The target was a DUF4286 domain-containing protein from unclassified Xanthomonadaceae.

Target sequence: MVFYEVNLRIDADIATEYRLWLAEHIQEMLSVPGFVDAEVLEVIDPAAPADRVQLSVRYRVHGMAALQDYFEHRAAKMREAGMARFGGRFQAERRILQSTPLT

Starting minibinder: GKILDINILAGPREINGKKYYFTVQKIRELQDDGTINVYLHFKRFDTKEEMEEYIKELLKKYPVRVIYTEDGLKPYSENFNGDKFKKLN

The two are predicted to dock like this:
Amino acid sequence: MVFYEVNLRIDADIATEYRLWLAEHIQEMLSVPGFVDAEVLEVIDPAAPADRVQLSVRYRVHGMAALQDYFEHRAAKMREAGMARFGGRFQAERRILQSTPLT
Amino acid sequence: GKILDINILAGPREINGKKYYFTVQKIRELQDDGTINVYLHFKRFDTKEEMEEYIKELLKKYPVRVIYTEDGLKPYSENFNGDKFKKLN
Repeated sequence: MVFYEVNLRIDADIATEYRLWLAEHIQEMLSVPGFVDAEVLEVIDPAAPADRVQLSVRYRVHGMAALQDYFEHRAAKMREAGMARFGGRFQAERRILQSTPLT
Repeated sequence: GKILDINILAGPREINGKKYYFTVQKIRELQDDGTINVYLHFKRFDTKEEMEEYIKELLKKYPVRVIYTEDGLKPYSENFNGDKFKKLN
């Protein structure tokens, strides 16, 4: 199991519209083979600047092969959808995580 | 943290001509510092039976309220910051 984490900084004046779009977008992402579920959290500490909203979306994905297939075949279209709708009114930072035992 | 309650919207959705089932959960979790964290969880199921079994297991563990909908599970992101789910009965 791997985790695909998308950390979003969104202009506050579009955040309501962005959240509605994001909920639809997440459901489309979960139709991708190997994507299992997603969590969405808002960052509350450190507090976002007054003109921003900060969200974290974490997708659970079966394995690295499914995530690599997504990157190769689908990611460009999915990222373009947000860019076309909202332009530079948001920023995304992405990382890939896996479970690591500390013991 | 301790989960205080879960509100679930559950039902079908068609994506690219294929029918899926989704749960969207709004989860309230008490943190060790006494604050309440509110977050959303989205899950896809290929069949209604899988979705219903998942909900049944959650009902055994947590204080859960479920709203079933047939118009697709559009989460109400205006309720995202600890917001209320809208009922779609």

All structures and binding outcomes here are computed predictions, with no experiment behind them.

## Mutant 1: Y39D and F42Y

Both edits fell in the third strand of the starting binder, which served as the template, the best design so far. Tyr39 lay against target Glu39 and Leu41. Phe42 touched target Ala23, Ile26 and Val40 and formed a backbone hydrogen bond with Ala38.

Modeling suggested that the pair greatly loosened binding, and no reliable complex emerged. Aspartate may have repelled target Glu39, or the new hydroxyl may have suited Phe42's nonpolar surroundings poorly.

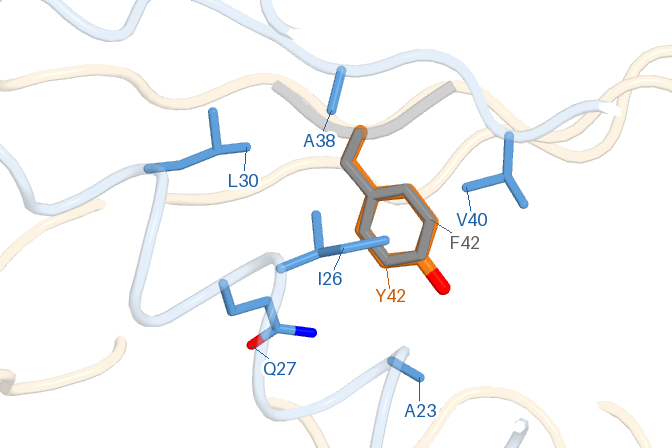
F42Y near target Ala23, Ile26 and Val40, with the old side chain gray, the new one orange and target residues blue. The close-ups each come from a single predicted structure, whose polar contacts are dashed; the description keeps to bonds found in a majority of the models.

## Mutant 2: I15D and P75I

Ile15, in the binder's first strand, rested on Gln27 and Ser31 of a target helix. Pro75, in the binder's second helix, had no lasting target contact.

The mutant showed a predicted loss in affinity. Asp15 only grazed target Ser31, Ile75 stayed clear, and binder Arg13 lost its hydrogen bond to target Gln27. A short, charged side chain probably covered this helix less well than isoleucine.

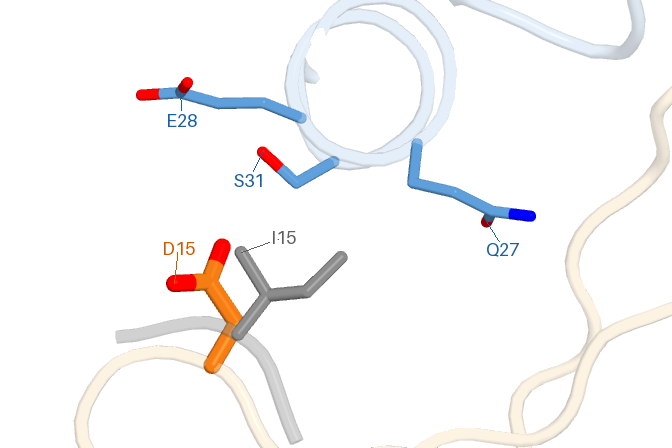
I15D beside target Gln27, Glu28 and Ser31.

## Mutant 3: F22Y and P75E

Phe22, in the binder's second strand, leaned on target Gln27 and Leu30, while Pro75 lay off the interface.

Predicted recognition was poorer than in the template. Tyr22 kept Gln27 but lost Leu30, Glu75 touched no target residue, and binder Ile15 and Tyr20 left target Ser31. The hydroxyl may have shifted the fit, although losing proline could also have mattered.

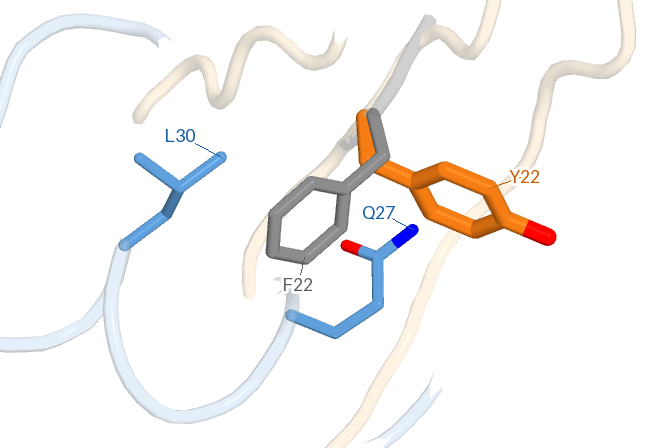
F22Y with target Gln27 and Leu30.

## Mutant 4: F80Y

Phe80, in the binder's second helix, had no steady partner on the target.

The model suggested that adding a hydroxyl left binding essentially unchanged, so the template stayed. Tyr80 found no partner either, consistent with a peripheral position, although binder Ser77 slipped off target Leu20.

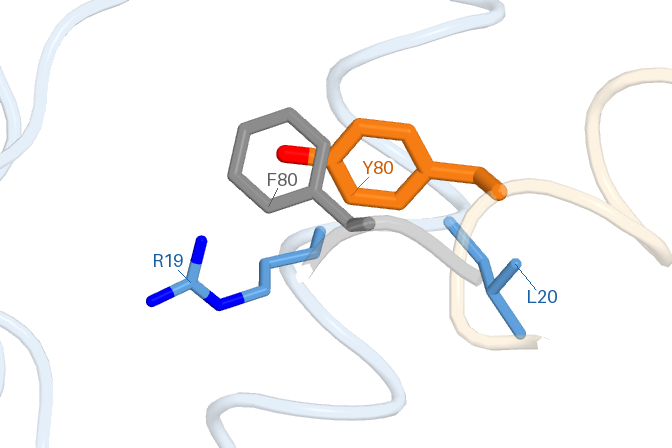
F80Y near target Arg19 and Leu20, with the old binder laid onto the new pose.

## Mutant 5: K43R

Lys43, in the binder's third strand, lay against target Asp37.

Predicted affinity was about the same, and the edit was not kept. Arg43 made the same contact, suggesting that either long, positive side chain suited this acidic neighbor.

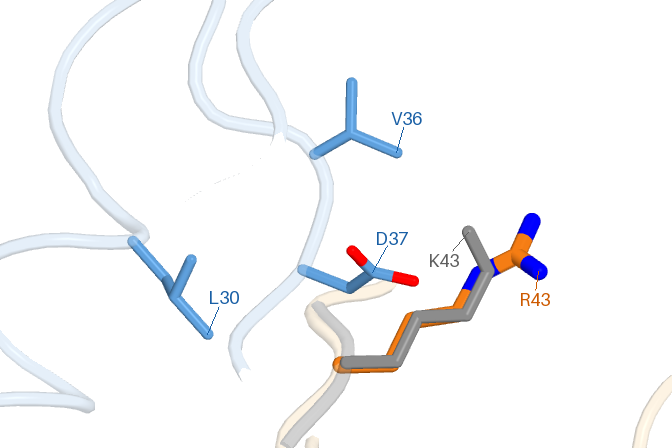
K43R beside target Leu30, Val36 and Asp37.

## Mutant 6: Y39F and L40I

Binder Tyr39 covered target Glu39 and Leu41. Binder Leu40 met target Val40 through both its side chain and backbone hydrogen bonding.

Modeled recognition fell below the template's. Phe39 preserved the ring's contacts, whereas Ile40 held the backbone pairing but lost the side-chain contact. Isoleucine's branching near the backbone may have fitted poorly, though the missing tyrosine hydroxyl could have shared the blame.

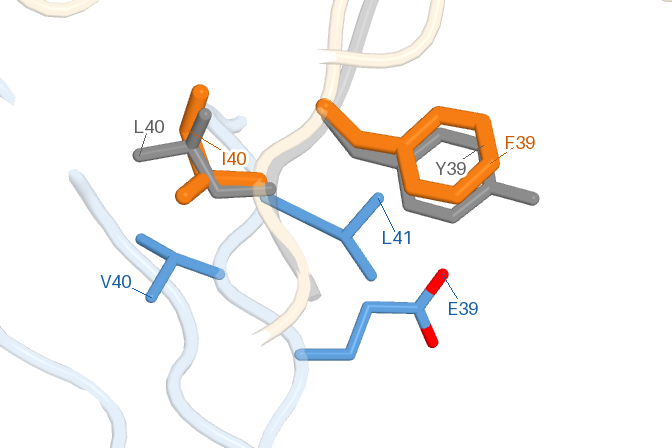
Y39F and L40I opposite target Glu39, Val40 and Leu41.

## Mutant 7: F22A and Y39V

These edits replaced two binder rings: Phe22, on target Gln27 and Leu30, and Tyr39, on target Glu39 and Leu41.

The prediction was for much looser binding, with no dependable placement on the target. The smaller side chains probably left gaps against both the target's helix and its strand.

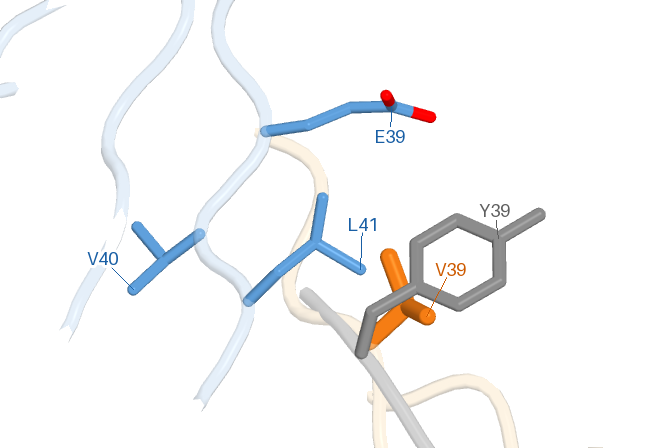
Y39V near target Glu39, Val40 and Leu41.

## Mutant 8: K43R and R44W

Binder Lys43 touched target Asp37. Its neighbor Arg44 lay along target Leu30 and hydrogen-bonded to that residue's backbone.

Predicted affinity dropped sharply, and the complex could not be modeled with confidence. Since K43R alone had been neutral, R44W was the likely cause. A rigid indole may have fitted badly where flexible arginine had reached the end of the target helix.

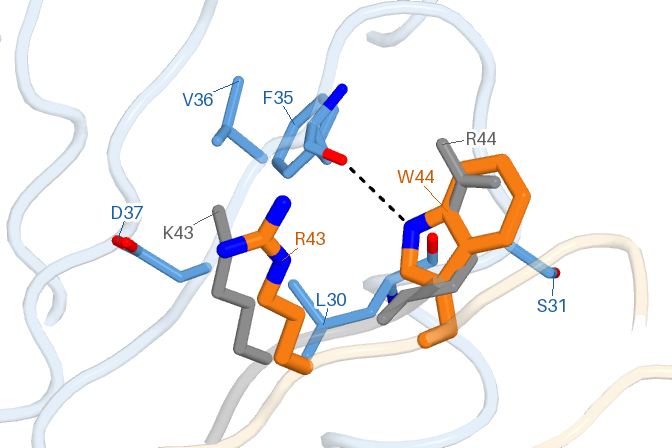
R44W and K43R near target Leu30, Phe35 and Asp37.

## Mutant 9: F22H and F80S

Binder Phe22 contacted target Gln27 and Leu30, while binder Phe80 made no regular target contact.

Predicted recognition was far poorer than the template's, with no trustworthy binding arrangement. Histidine may have been too polar beside Leu30, and removing the ring at position 80 may have disturbed the binder's own fold.

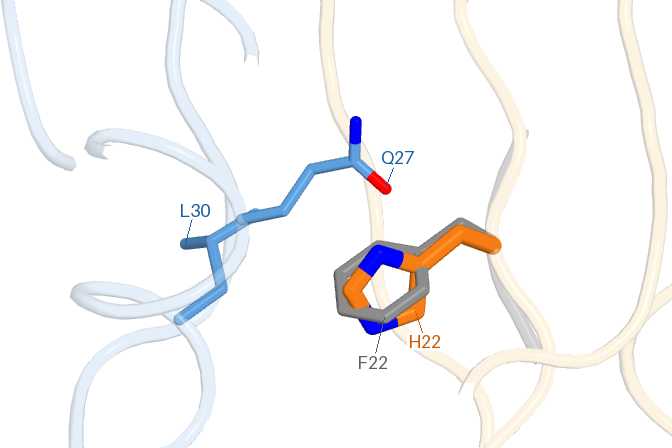
F22H near target Gln27 and Leu30.

## Mutant 10: I15S and F80K

Binder Ile15 spanned target Gln27 and Ser31, and binder Phe80 sat outside the interface.

The modeled complex suggested much looser binding. Ser15 hydrogen-bonded to target Ser31, and Lys80 stayed clear. Other hydrogen bonds appeared, but binder Arg13 lost its bond to target Gln27, and binder Phe22 and Tyr39 lost target Leu30 and Glu39, respectively. The new polar contacts apparently could not offset the lost packing, and F80K may also have strained the fold.

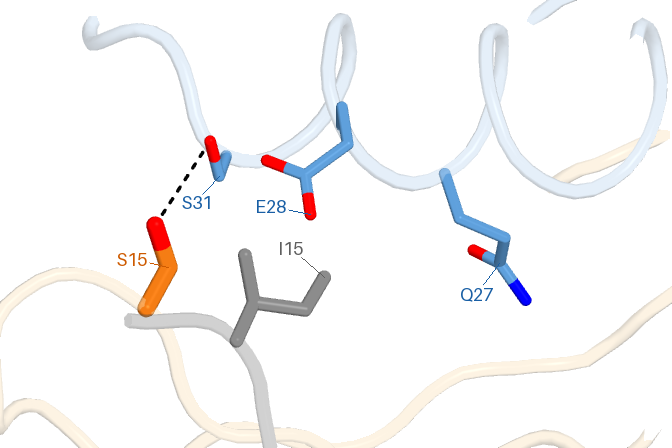
I15S beside target Gln27, Glu28 and Ser31.

## Mutant 11: S77W

Ser77, in the binder's second helix, touched target Leu20.

The edit gave a predicted gain in affinity, and this mutant became the template. Trp77 kept Leu20 and also reached target Ala23. Its broad ring probably covered nonpolar helix surface that serine had left exposed.

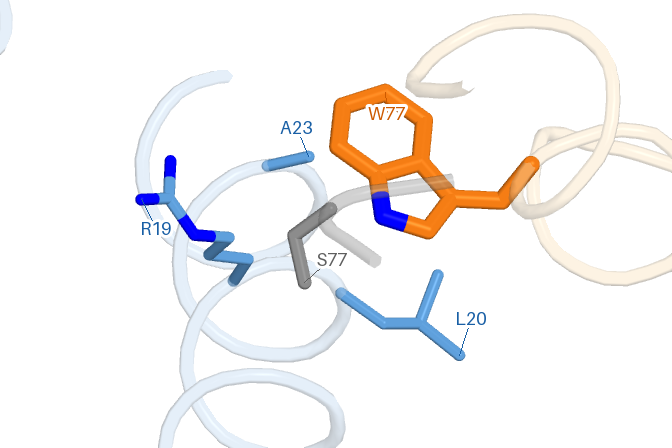
S77W with target Arg19, Leu20 and Ala23, the old binder laid onto the new pose.

## Mutant 12: G11F and G82D

Neither Gly11, in the binder's first strand, nor Gly82, in its second helix, had a stable target contact.

Predicted recognition improved over the template, and both edits were carried forward. Phe11 settled against target Gln27, while Asp82 made no contact. The added ring offered a plausible explanation, but replacing a flexible glycine might also have steadied the binder's helix.

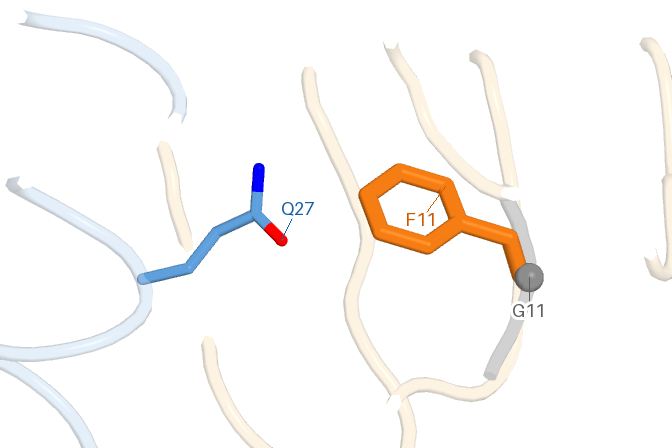
G11F beside target Gln27.

## Mutant 13: R13E and K86R

In this template, binder Arg13 formed salt bridges with target Glu24 and Glu28, hydrogen-bonded to the Glu24 backbone, and both lay against and hydrogen-bonded to Gln27. Lys86, in a binder loop, had no target partner.

Modeling suggested that these edits loosened binding. Glu13 merely brushed target Gln27, and Arg86 remained unengaged. Reversing the charge at position 13 probably turned attraction to the acidic helix into repulsion.

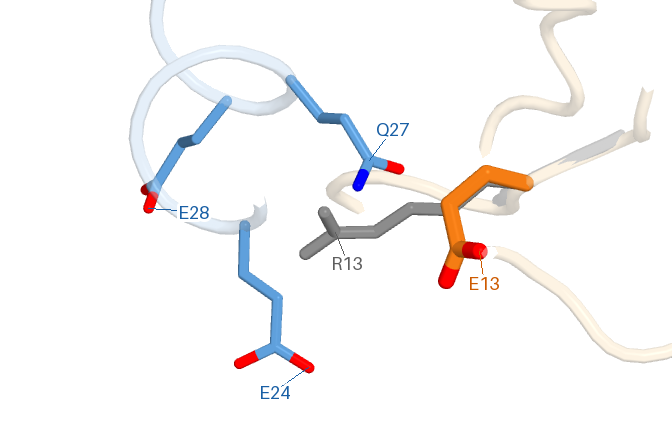
R13E facing target Glu24, Gln27 and Glu28.

## Mutant 14: I67L and N81L

Ile67, in the binder's fourth strand, was off the interface. Asn81, in its second helix, only skimmed target Arg19.

Predicted affinity rose, and both edits entered the template. Leu67 still made no target contact and Leu81 still only skimmed Arg19, although binder Leu40 regained side-chain contact with target Val40. The edited residues' own contacts did not explain the gain.

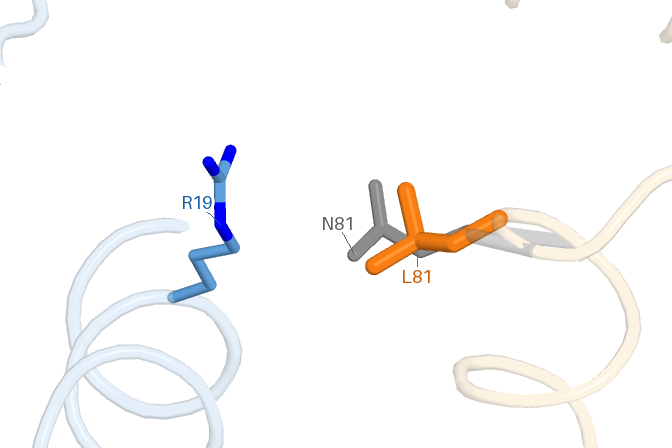
N81L near target Arg19.

## Mutant 15: F22Q

Binder Phe22 now rested only on target Gln27.

Modeled recognition was far poorer than in the template. Gln22 still touched Gln27, but binder Arg13 lost its target Glu28 salt bridge and Glu24 backbone bond, and binder Lys74 left target Leu20. This lone edit suggested that the phenyl ring helped position the surrounding interface, in keeping with the earlier mutants at this site.

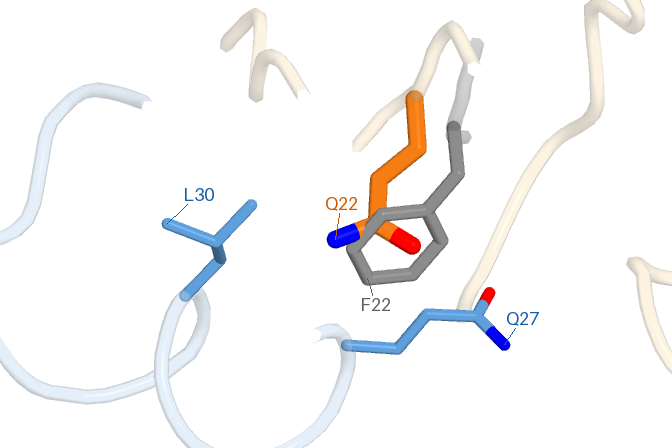
F22Q with target Gln27 and Leu30.

## Mutant 16: R13E and R44W

Binder Arg13 engaged target Glu24, Gln27 and Glu28, while binder Arg44 lay against target Leu30 and bonded to its backbone.

The model indicated greatly loosened binding. Glu13 kept only a faint contact with Gln27. Trp44 retained the Leu30 contacts and added a hydrogen bond to the backbone of target Phe35. The lost salt bridges probably hurt, and tryptophan may have added a cost that its contacts did not reveal.

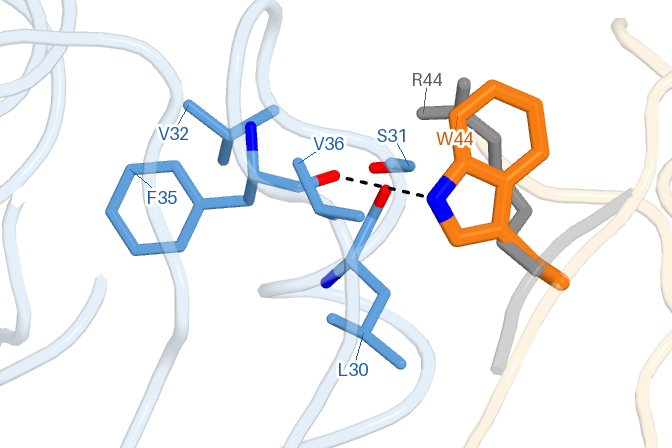
R44W among target Leu30, Ser31 and Phe35.

## What the target wants

The best design was mutant 14, carrying G11F, I67L, S77W, N81L and G82D. It had a confidently modeled interface and was predicted to bind far better than the start.

Final sequence: GKILDINILAFPREINGKKYYFTVQKIRELQDDGTINVYLHFKRFDTKEEMEEYIKELLKKYPVRVLYTEDGLKPYWENFLDDKFKKLN

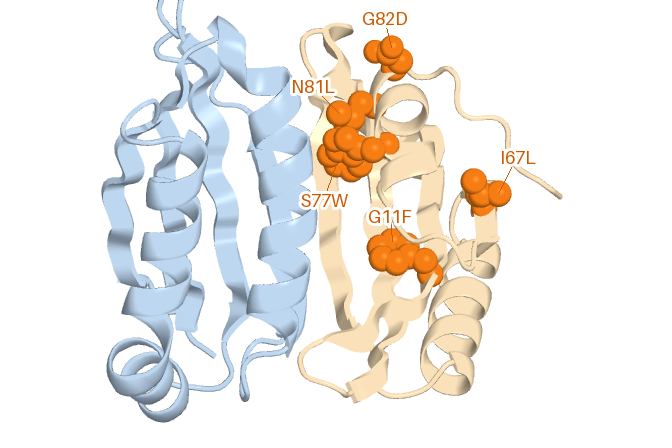
The final complex, with the target pale blue, the binder pale orange and side chains that differ from the start as orange spheres.

Along the target's strand, the predictions favored keeping the backbone pairing of binder Leu40 and Phe42, with Tyr39 over target Leu41 and Phe42 against target Ala23, Ile26 and Val40. Binder His41 hydrogen-bonded to target Asp37, beside which position 43 accepted lysine or arginine.

Along the target's helix, they favored binder Arg13 facing Glu24 and Glu28, Phe22 and probably Phe11 against Gln27, Ile15 and Tyr20 on Ser31, and Arg44 at Leu30. Binder Trp77, covering target Arg19, Leu20 and Ala23, was the only edit shown to help on its own.

The predictions argued against a more polar or smaller residue at binder position 22 and, on the evidence of paired edits, against a negative charge at 13, short polar residues at 15, loss of the ring at 39 and tryptophan at 44.